Side-chain swaps in a nanobody directed at a Rikenellaceae thioredoxin

The target was thioredoxin from Rikenellaceae: MNNFKQTISRTTPTLVDFYATWCGPCRTMHPILDRLAETLGSRVTILRYDIDDPQNAELVAEHSVRSVPTLVLYRAGRVAWRGSGVVSADHLADIIARIEKER

The starting binder was a nanobody, numbered sequentially along its chain: EVQLVESGGGLVQPGGSLRLSCVGSGRTLRLNPAGWYRQAPGQEPEFLARILPDGSTTYADSVKGRFTISRDLAKSTVYLQMDYLKPEDTAVYYCNAFNDRTLRFAWGQGTQVTVSS

The two are predicted to dock like this:
């Protein structure tokens, strides 16, 4: 998607959530990501992609999504961090803070 | 730990049918979401269908109406019935199943389907 490439190229970190609607841990992550967005405001952009949506097939393949949830953190067009499973809002905030301090 | 084995691929003429099978060990195919994908040479993998433990199904638009996913819980087997096959359905077909302990998909090695006259 055009918006995806433009968004991940920003110096503001972008957190990408690859999820499935049938995935329990993914449903646990959604309110965590909501809280992270509330806490950090404009410091982070959050994008979410359903792996079973045909429109997302290219993105899912390009990211080699082998687990759900899969979280990928971008900054300036580069992957700065990648993880899977449930991650706390505090942990994600710490990661983002570290990335913000990097050149 | 979890091994999935696809079978049922082969050479078939346009308009024909094949039934693919995916056999798994343990409880992964019985208790977890399972799905089918395909990949043609030079192409990205394509999601085709998903079946959930409650029996509900989802299909990609490209195969809806022609392909049917199903599961036999007693045999720990997931099927893909493919009808009205076209040359563009030629690909290696893969099954997967979600492992609810690791949160990762287990994949088979694939079975080749070739649709040609």
């Amino acid at each position: 998607m055009n918006n995806f490439k433009q968004t991940i190229s920003r110096t503001t970190p972008t957190l990408v959530d690859f999820y499935a609607t049938w995935c329990g841990p993914c449903r646990t992550m959604h309110p965590i990501l909501d809280r992270l967005a509330e806490t950090l405001g404009s410091r982070v952009t959050i994008l979410r992609y359903d792996i079973d949506d045909p429109q997302n097939a290219e993105l899912v393949a390009e990211h080699s999504v082998r687990s759900v949830p899969t979280l990928v953190l971008y900054r300036a067009g580069r992957v700065a961090w990648r993880g899977s499973g449930v991650v706390s809002a505090d942990h994600l905030a710490d990661i983002i803070a570290r990335i913000e301090k990097e050149r | 730990e979890v091994q999935l084995v696809e079978s049922g691929g082969g050479l078939v003429q346009p308009g024909g049918s094949l039934r693919l099978s995916c056999v798994g060990s343990g409880r992964t195919l019985r208790l977890n979401p399972a799905g089918w994908y395909r990949q043609a040479p030079g192409q990205e993998p394509e999601f085709l269908a998903r079946i959930l433990p409650d029996g509900s199904t989802t299909y990609a638009d490209s195969v809806k109406g022609r392909f049917t996913i199903s599961r036999d819980l007693a045999k720990s087997t997931v099927y893909l019935q493919m009808d009205y096959l076209k040359p563009e359905d030629t690909a290696v077909y893969y099954c997967n199943a979600f492992n609810d302990r690791t949160l990762r998909f287990a994949w088979g090695q694939g079975t080749q389907v070739t649709v040609s006259s």

All structures and binding outcomes described here were computed, and none was measured in an assay.

In the first round, with L31V + F98Y + L103Y introduced, the predicted affinity of the binder for the target rose. In the binder's CDR3, Y98 kept the phenylalanine's contacts with target W22 and V68 and added a hydrogen bond to the V68 backbone, as its new hydroxyl allowed. Y103 retained the leucine's contact with target P25 and its main-chain hydrogen bond to V68, while also reaching G85. Position 31, in CDR1, made no steady contact before or after. The tyrosines were the likelier contributors, although no swap was tested alone. This variant became the baseline.

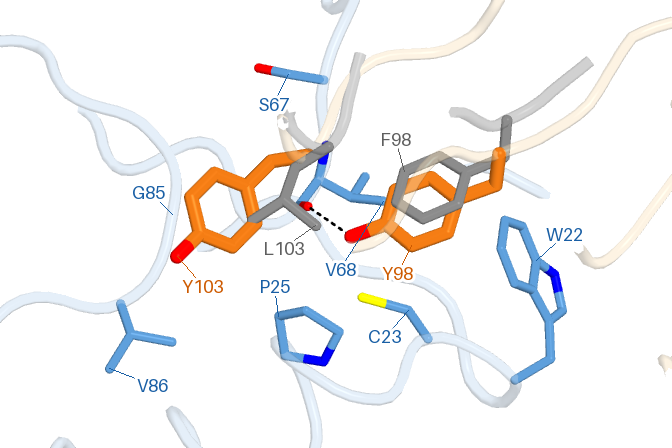
L103Y and F98Y near target W22, P25, V68 and G85, with old side chains in gray, new ones in orange and target residues in blue. Throughout, dashed lines are the polar contacts of just the one model drawn; the text goes by what most predictions agree on, which may be fewer bonds.

In the second round, predicted engagement of the target by the Y103G + R104L + F105E variant waned sharply. No reliable bound arrangement emerged. Binder R104 had only grazed target R66 and S67, but F105 had lain against W22, I51, S67 and V68. Placing a carboxylate in that largely nonpolar site while removing the ring at 103 plausibly cost too much hydrophobic contact.

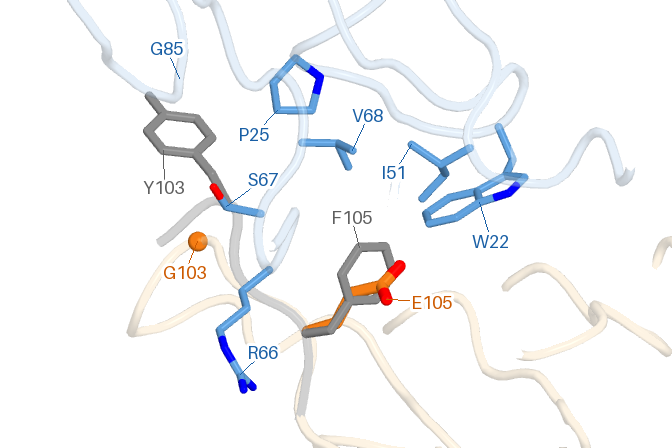
F105E and Y103G laid onto the baseline pose, with target W22, P25, I51 and V68.

The third round's Y98W + D100L + F105L likely made the binder much looser than the baseline. The pose shifted. Binder W98 lost the hydrogen bond to target V68 and spread onto I51, V65, R66 and S67, largely the territory of F105, while L105 kept only its hold on R66. Binder residue 100 moved from target P25 to W22. The larger indole apparently could not compensate for what the original two rings had supplied.

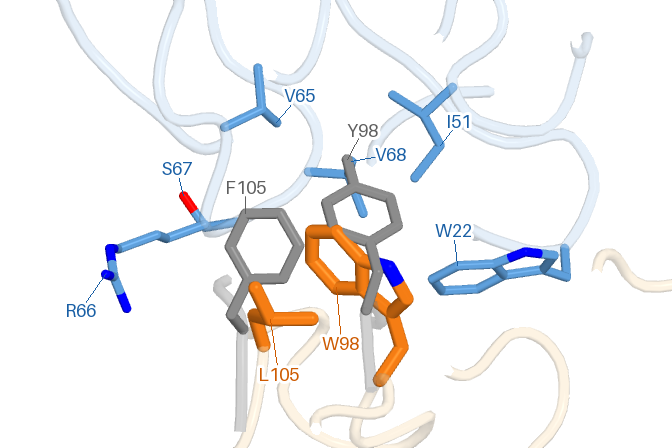
Y98W and F105L near target W22, I51, R66 and V68, with the old binder laid onto the new pose.

In the fourth round, modelled binding after R104Y improved. Where the binder's arginine had only brushed target R66 and S67, the tyrosine settled against both, reached S84 and hydrogen-bonded to it. Neighboring F105 also gained side-chain contact with R66. A flat, neutral ring probably suited this surface better than a flexible cation beside the target's own arginine. The swap was carried forward.

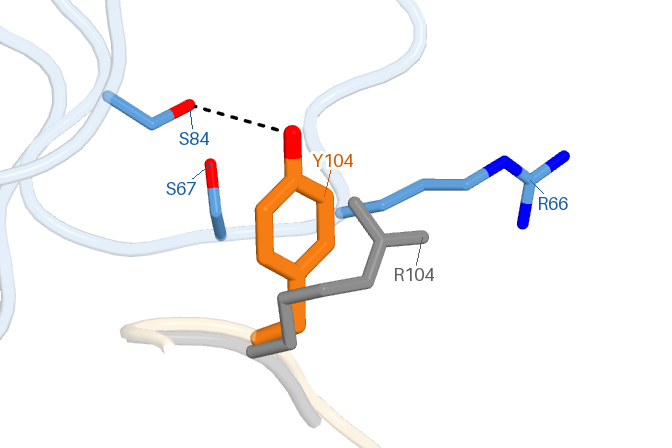
R104Y beside target R66, S67 and S84.

On the fifth round's prediction, L29V + N99I + D100E would make binding much weaker. The variant could not be placed reliably on the target. Binder D100 had touched target P25, whereas L29 in CDR1 and N99 in CDR3 had no steady partners, so the contacts did not explain a loss of this size.

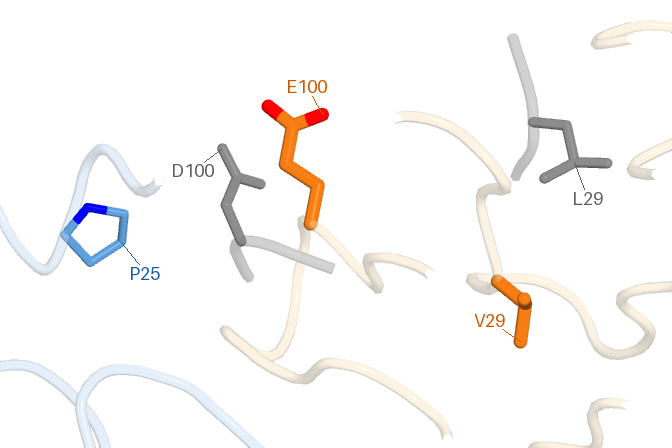
D100E and L29V, shown with target P25.

With D100E + Y103R + Y104H introduced in the sixth round, predicted affinity fell steeply. No dependable complex was obtained. The swaps removed the binder tyrosines lying against target P25 and G85 and against R66, S67 and S84. A charged arginine and a smaller, polar histidine were presumably poor substitutes for those broad rings.

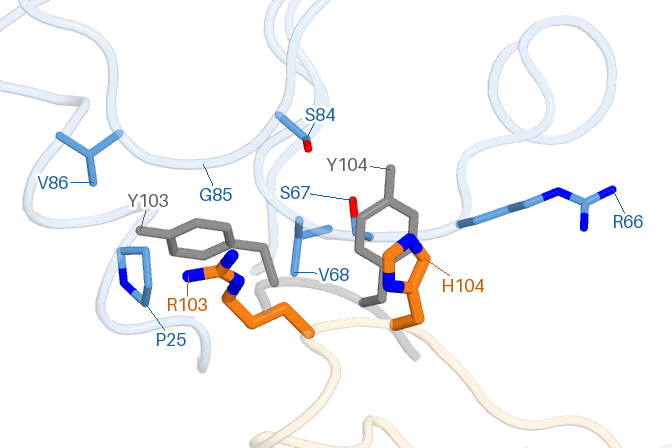
Y103R and Y104H near target P25, R66, S67, S84 and G85.

In the seventh round, modelled engagement by the Y103P variant dropped markedly. The binder's proline lost the contacts with target P25 and G85 and the main-chain hydrogen bond to V68, and merely skimmed R66 and S67. Binder D100 also left P25, and Y104 lost its bond to S84. Proline lacks an amide hydrogen and restricts the backbone, so it probably disturbed the pairing of CDR3 with the target as well as removing a ring.

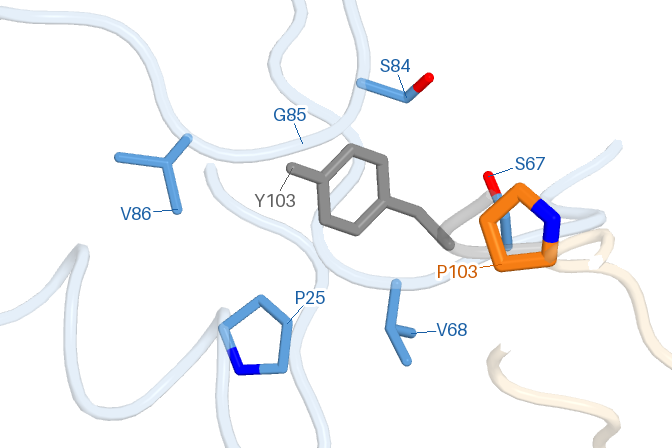
Y103P near target P25, S67, V68 and G85.

The eighth round's R50K + D100L + Y104N likely left the binder far looser than the baseline. Its position on the target was unresolved. In CDR2, binder R50 had rested on target W22 and formed a salt bridge with D52. Lysine kept the charge but lacked the flat guanidinium group, asparagine was much smaller than the tyrosine at 104, and leucine removed the acid beside target P25. Their separate costs could not be distinguished.

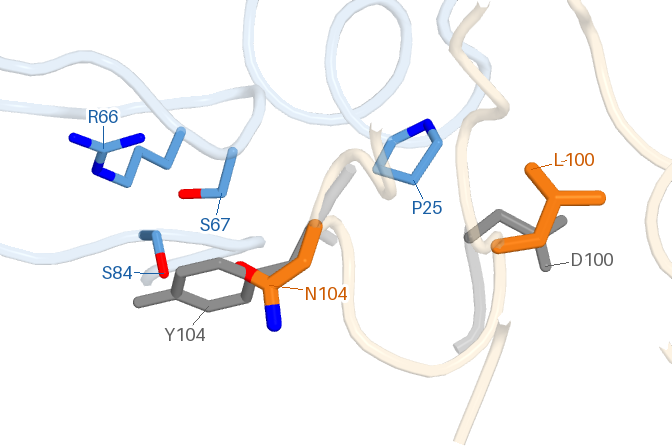
Y104N and D100L near target P25, R66, S67 and S84.

In the ninth round, predicted binding after D54S + N99I + D100E improved. Binder E100 touched target P25 as the aspartate had, and positions 54 (CDR2) and 99 remained without steady contacts. In the binder's framework, D61 gained contact with target P54, while Y37 lost a hydrogen bond to target D52 and E44 left A57 and E58. These changes offered no clear explanation. Since N99I + D100E had also appeared in the fifth round, either L29V had been harmful there or D54S was helpful here, or both. All three swaps entered the baseline.

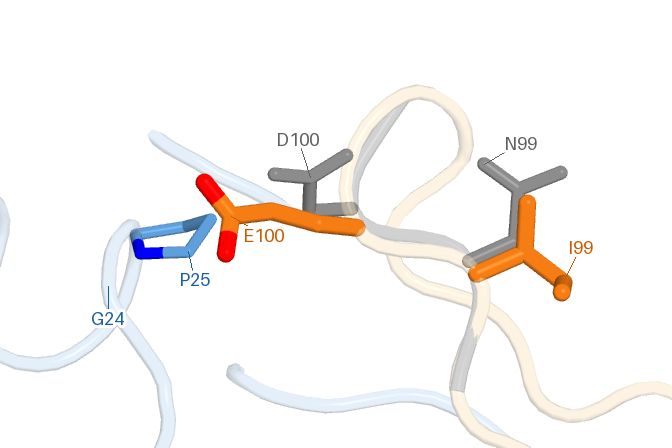
D100E and N99I near target G24 and P25.

On the tenth round's prediction, Y98L would make binding much weaker. The binder's leucine still touched target W22 and V68 but could not hydrogen-bond to the V68 backbone, and the framework contacts shifted. This isolated swap suggested that hydrophobicity alone was insufficient at 98, although it did not separate the value of the ring from that of the hydroxyl.

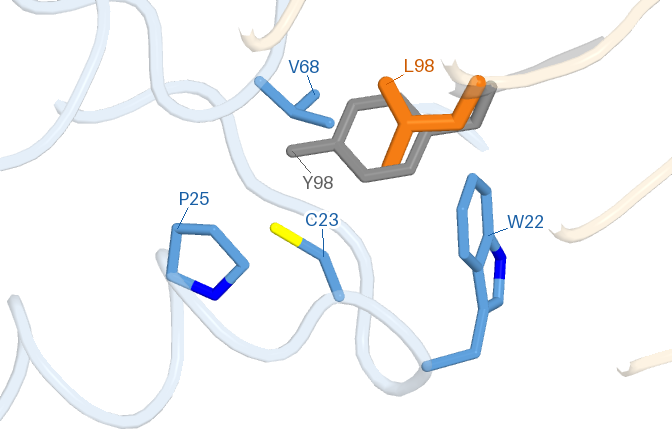
Y98L beside target W22 and V68.

With Y98Q + E100N + Y103L introduced in the eleventh round, computed affinity fell greatly. The variant found no convincing placement. Leucine at binder position 103 had bonded to target V68 in the starting design, so suspicion fell more on glutamine at 98, which offered no ring to target W22. Asparagine at 100 may have added to the loss.

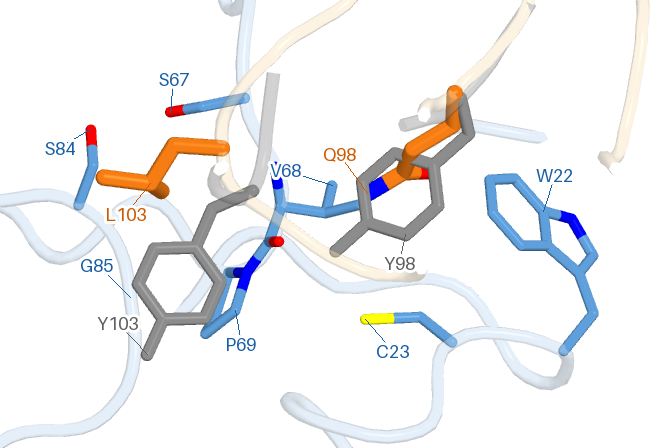
Y103L and Y98Q laid onto the baseline pose, with target W22, V68 and G85.

In the twelfth round, predicted engagement by the P33M + L52A + Y104H variant waned. In CDR1, binder M33 touched target W22 as the proline had, but the short A52 in CDR2 no longer reached it. Binder H104 kept only target S67, giving up R66 and S84. Reduced coverage at both sites was a reasonable explanation.

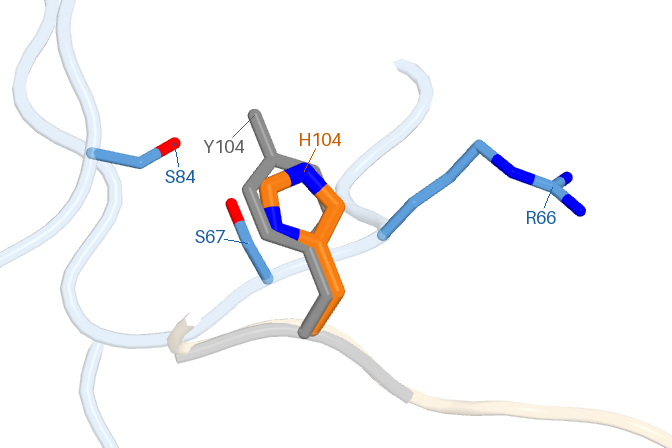
Y104H beside target R66, S67 and S84.

The thirteenth round's L52K + Y98I + F105Q likely loosened binding considerably relative to the baseline. No trustworthy pose resulted. All three original binder residues had touched target W22, and the swaps put a charge, a branched aliphatic chain and an amide in their places, probably dismantling the nonpolar cradle around the indole.

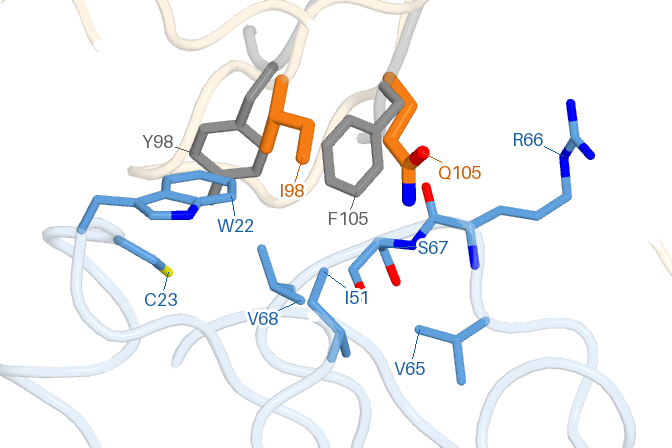
F105Q and Y98I laid onto the baseline pose, with target W22, I51, R66 and V68.

In the fourteenth round, modelled binding after Y104F remained comparable. The binder's phenylalanine covered target R66, S67 and S84 without the hydrogen bond to S84. The ring, more than its hydroxyl, therefore seemed to account for the fourth round's gain. The baseline kept its tyrosine.

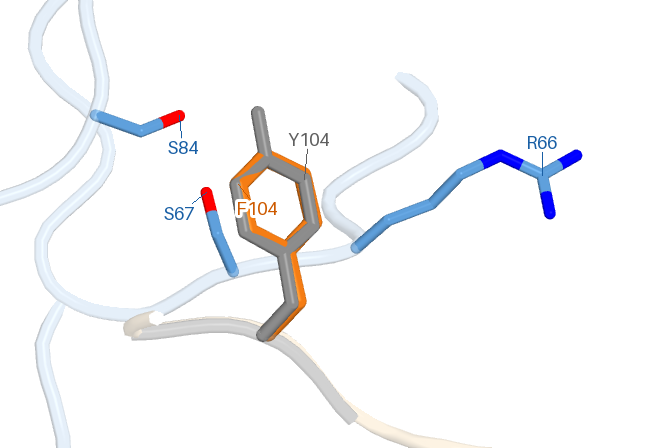
Y104F beside target R66, S67 and S84.

On the fifteenth round's prediction, Y98Q + E100A + Y103F would make binding far weaker. The complex was poorly defined. Although binder position 103 stayed aromatic, the outcome resembled that of the eleventh round, which again cast suspicion on Y98Q. Both variants had also lost the glutamate beside target P25, so the attribution remained uncertain.

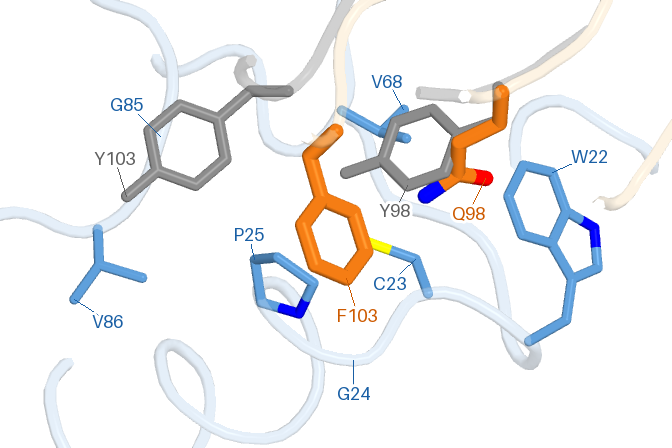
Y103F and Y98Q laid onto the baseline pose, with target W22, P25, V68 and G85.

With E100F introduced in the sixteenth round, predicted affinity fell. The binder's phenylalanine still touched target P25 but found no new partner, and binder D61 lost target P54. Position 100 may lie at a partly exposed rim better suited to an acid, though the contacts did not establish this.

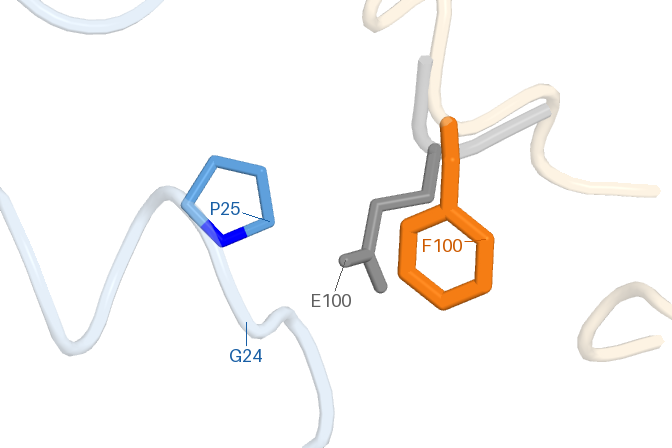
E100F near target G24 and P25.

In the seventeenth round, computed engagement by the L52M + Y98V + Y103S variant declined drastically. No credible binding mode was found. Methionine was a conservative replacement beside target W22, so the likelier cause was the shrinking of both binder tyrosines, which had covered target W22, V68, P25 and G85.

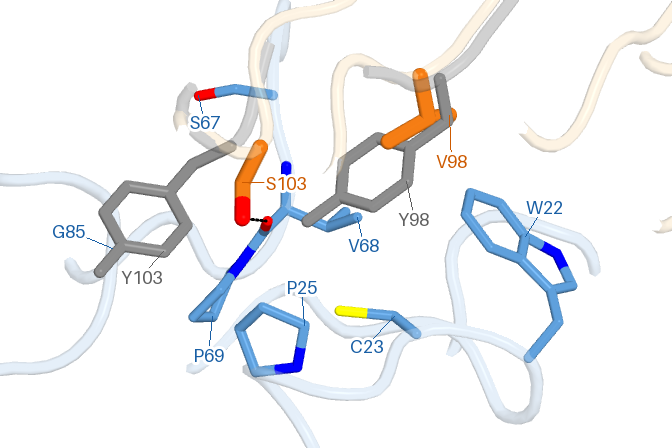
Y103S and Y98V near target W22, P25, V68 and G85.

The eighteenth round's Y104D likely made the binder looser than the baseline. The aspartate made only glancing contact with target R66 and S67, and binder F105 lost its main-chain hydrogen bond to R66. No salt bridge formed with that arginine, so opposite charge was evidently no substitute for the ring.

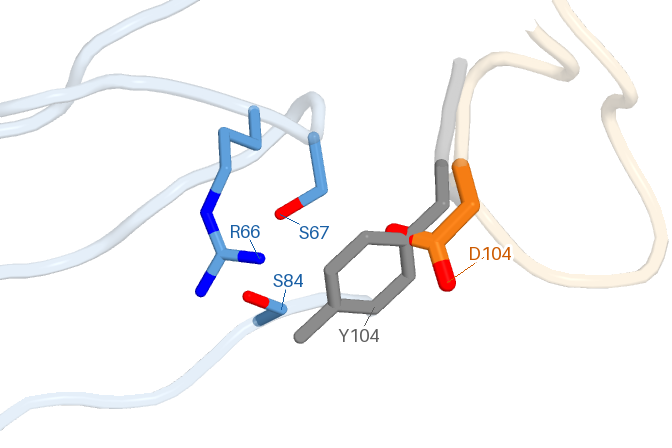
Y104D beside target R66, S67 and S84.

In the nineteenth round, predicted binding after Y104T deteriorated. Like aspartate, the binder's threonine scarcely met target R66 and S67, and the bond from F105 to R66 disappeared. That a neutral residue behaved like an acidic one suggested that a ring at 104 helped to hold the adjacent backbone in place.

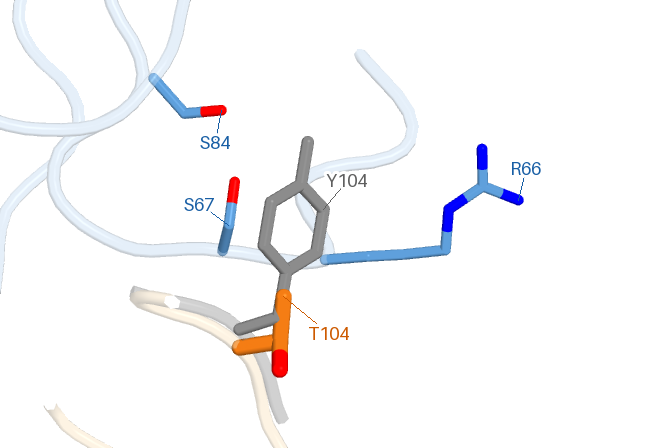
Y104T beside target R66, S67 and S84.

The best design was thus the baseline from the ninth round, carrying L31V + D54S + F98Y + N99I + D100E + L103Y + R104Y. It had a confidently modelled interface and was predicted to bind far better than the starting nanobody.

Its sequence was: EVQLVESGGGLVQPGGSLRLSCVGSGRTLRVNPAGWYRQAPGQEPEFLARILPSGSTTYADSVKGRFTISRDLAKSTVYLQMDYLKPEDTAVYYCNAYIERTYYFAWGQGTQVTVSS

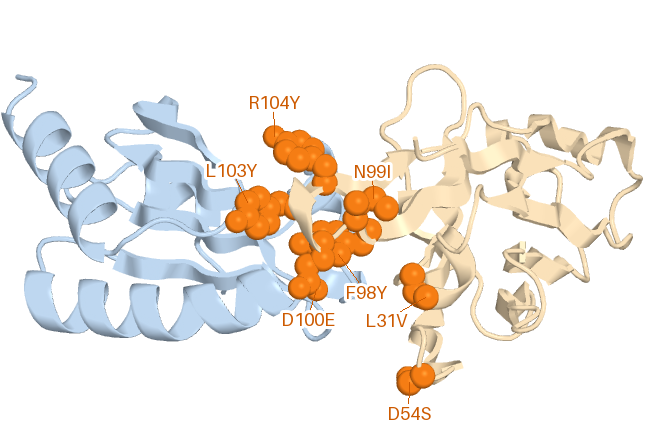
The final complex, with the target in pale blue, the binder in pale orange and side chains differing from the start as orange spheres.

Taken together, the predictions favored a binder that surrounded target W22 and paired its CDR3 backbone with target R66 and V68. Four aromatic binder residues carried much of this interface: tyrosine at 98, against W22 and bonded to the V68 backbone; tyrosine at 103, over P25 and G85; tyrosine or phenylalanine at 104, across R66, S67 and S84; and phenylalanine at 105, among W22, I51, R66, S67 and V68. Binder P33, R50 and L52 completed the enclosure of W22, with R50 also bridging to target D52, although these three and F105 were never swapped alone.

The predictions argued most directly against leucine at binder position 98, proline at 103, short polar residues at 104 and phenylalanine in place of glutamate at 100. Combined swaps also cautioned against shrinking the side chains around target W22 or replacing its nonpolar neighbors with polar ones.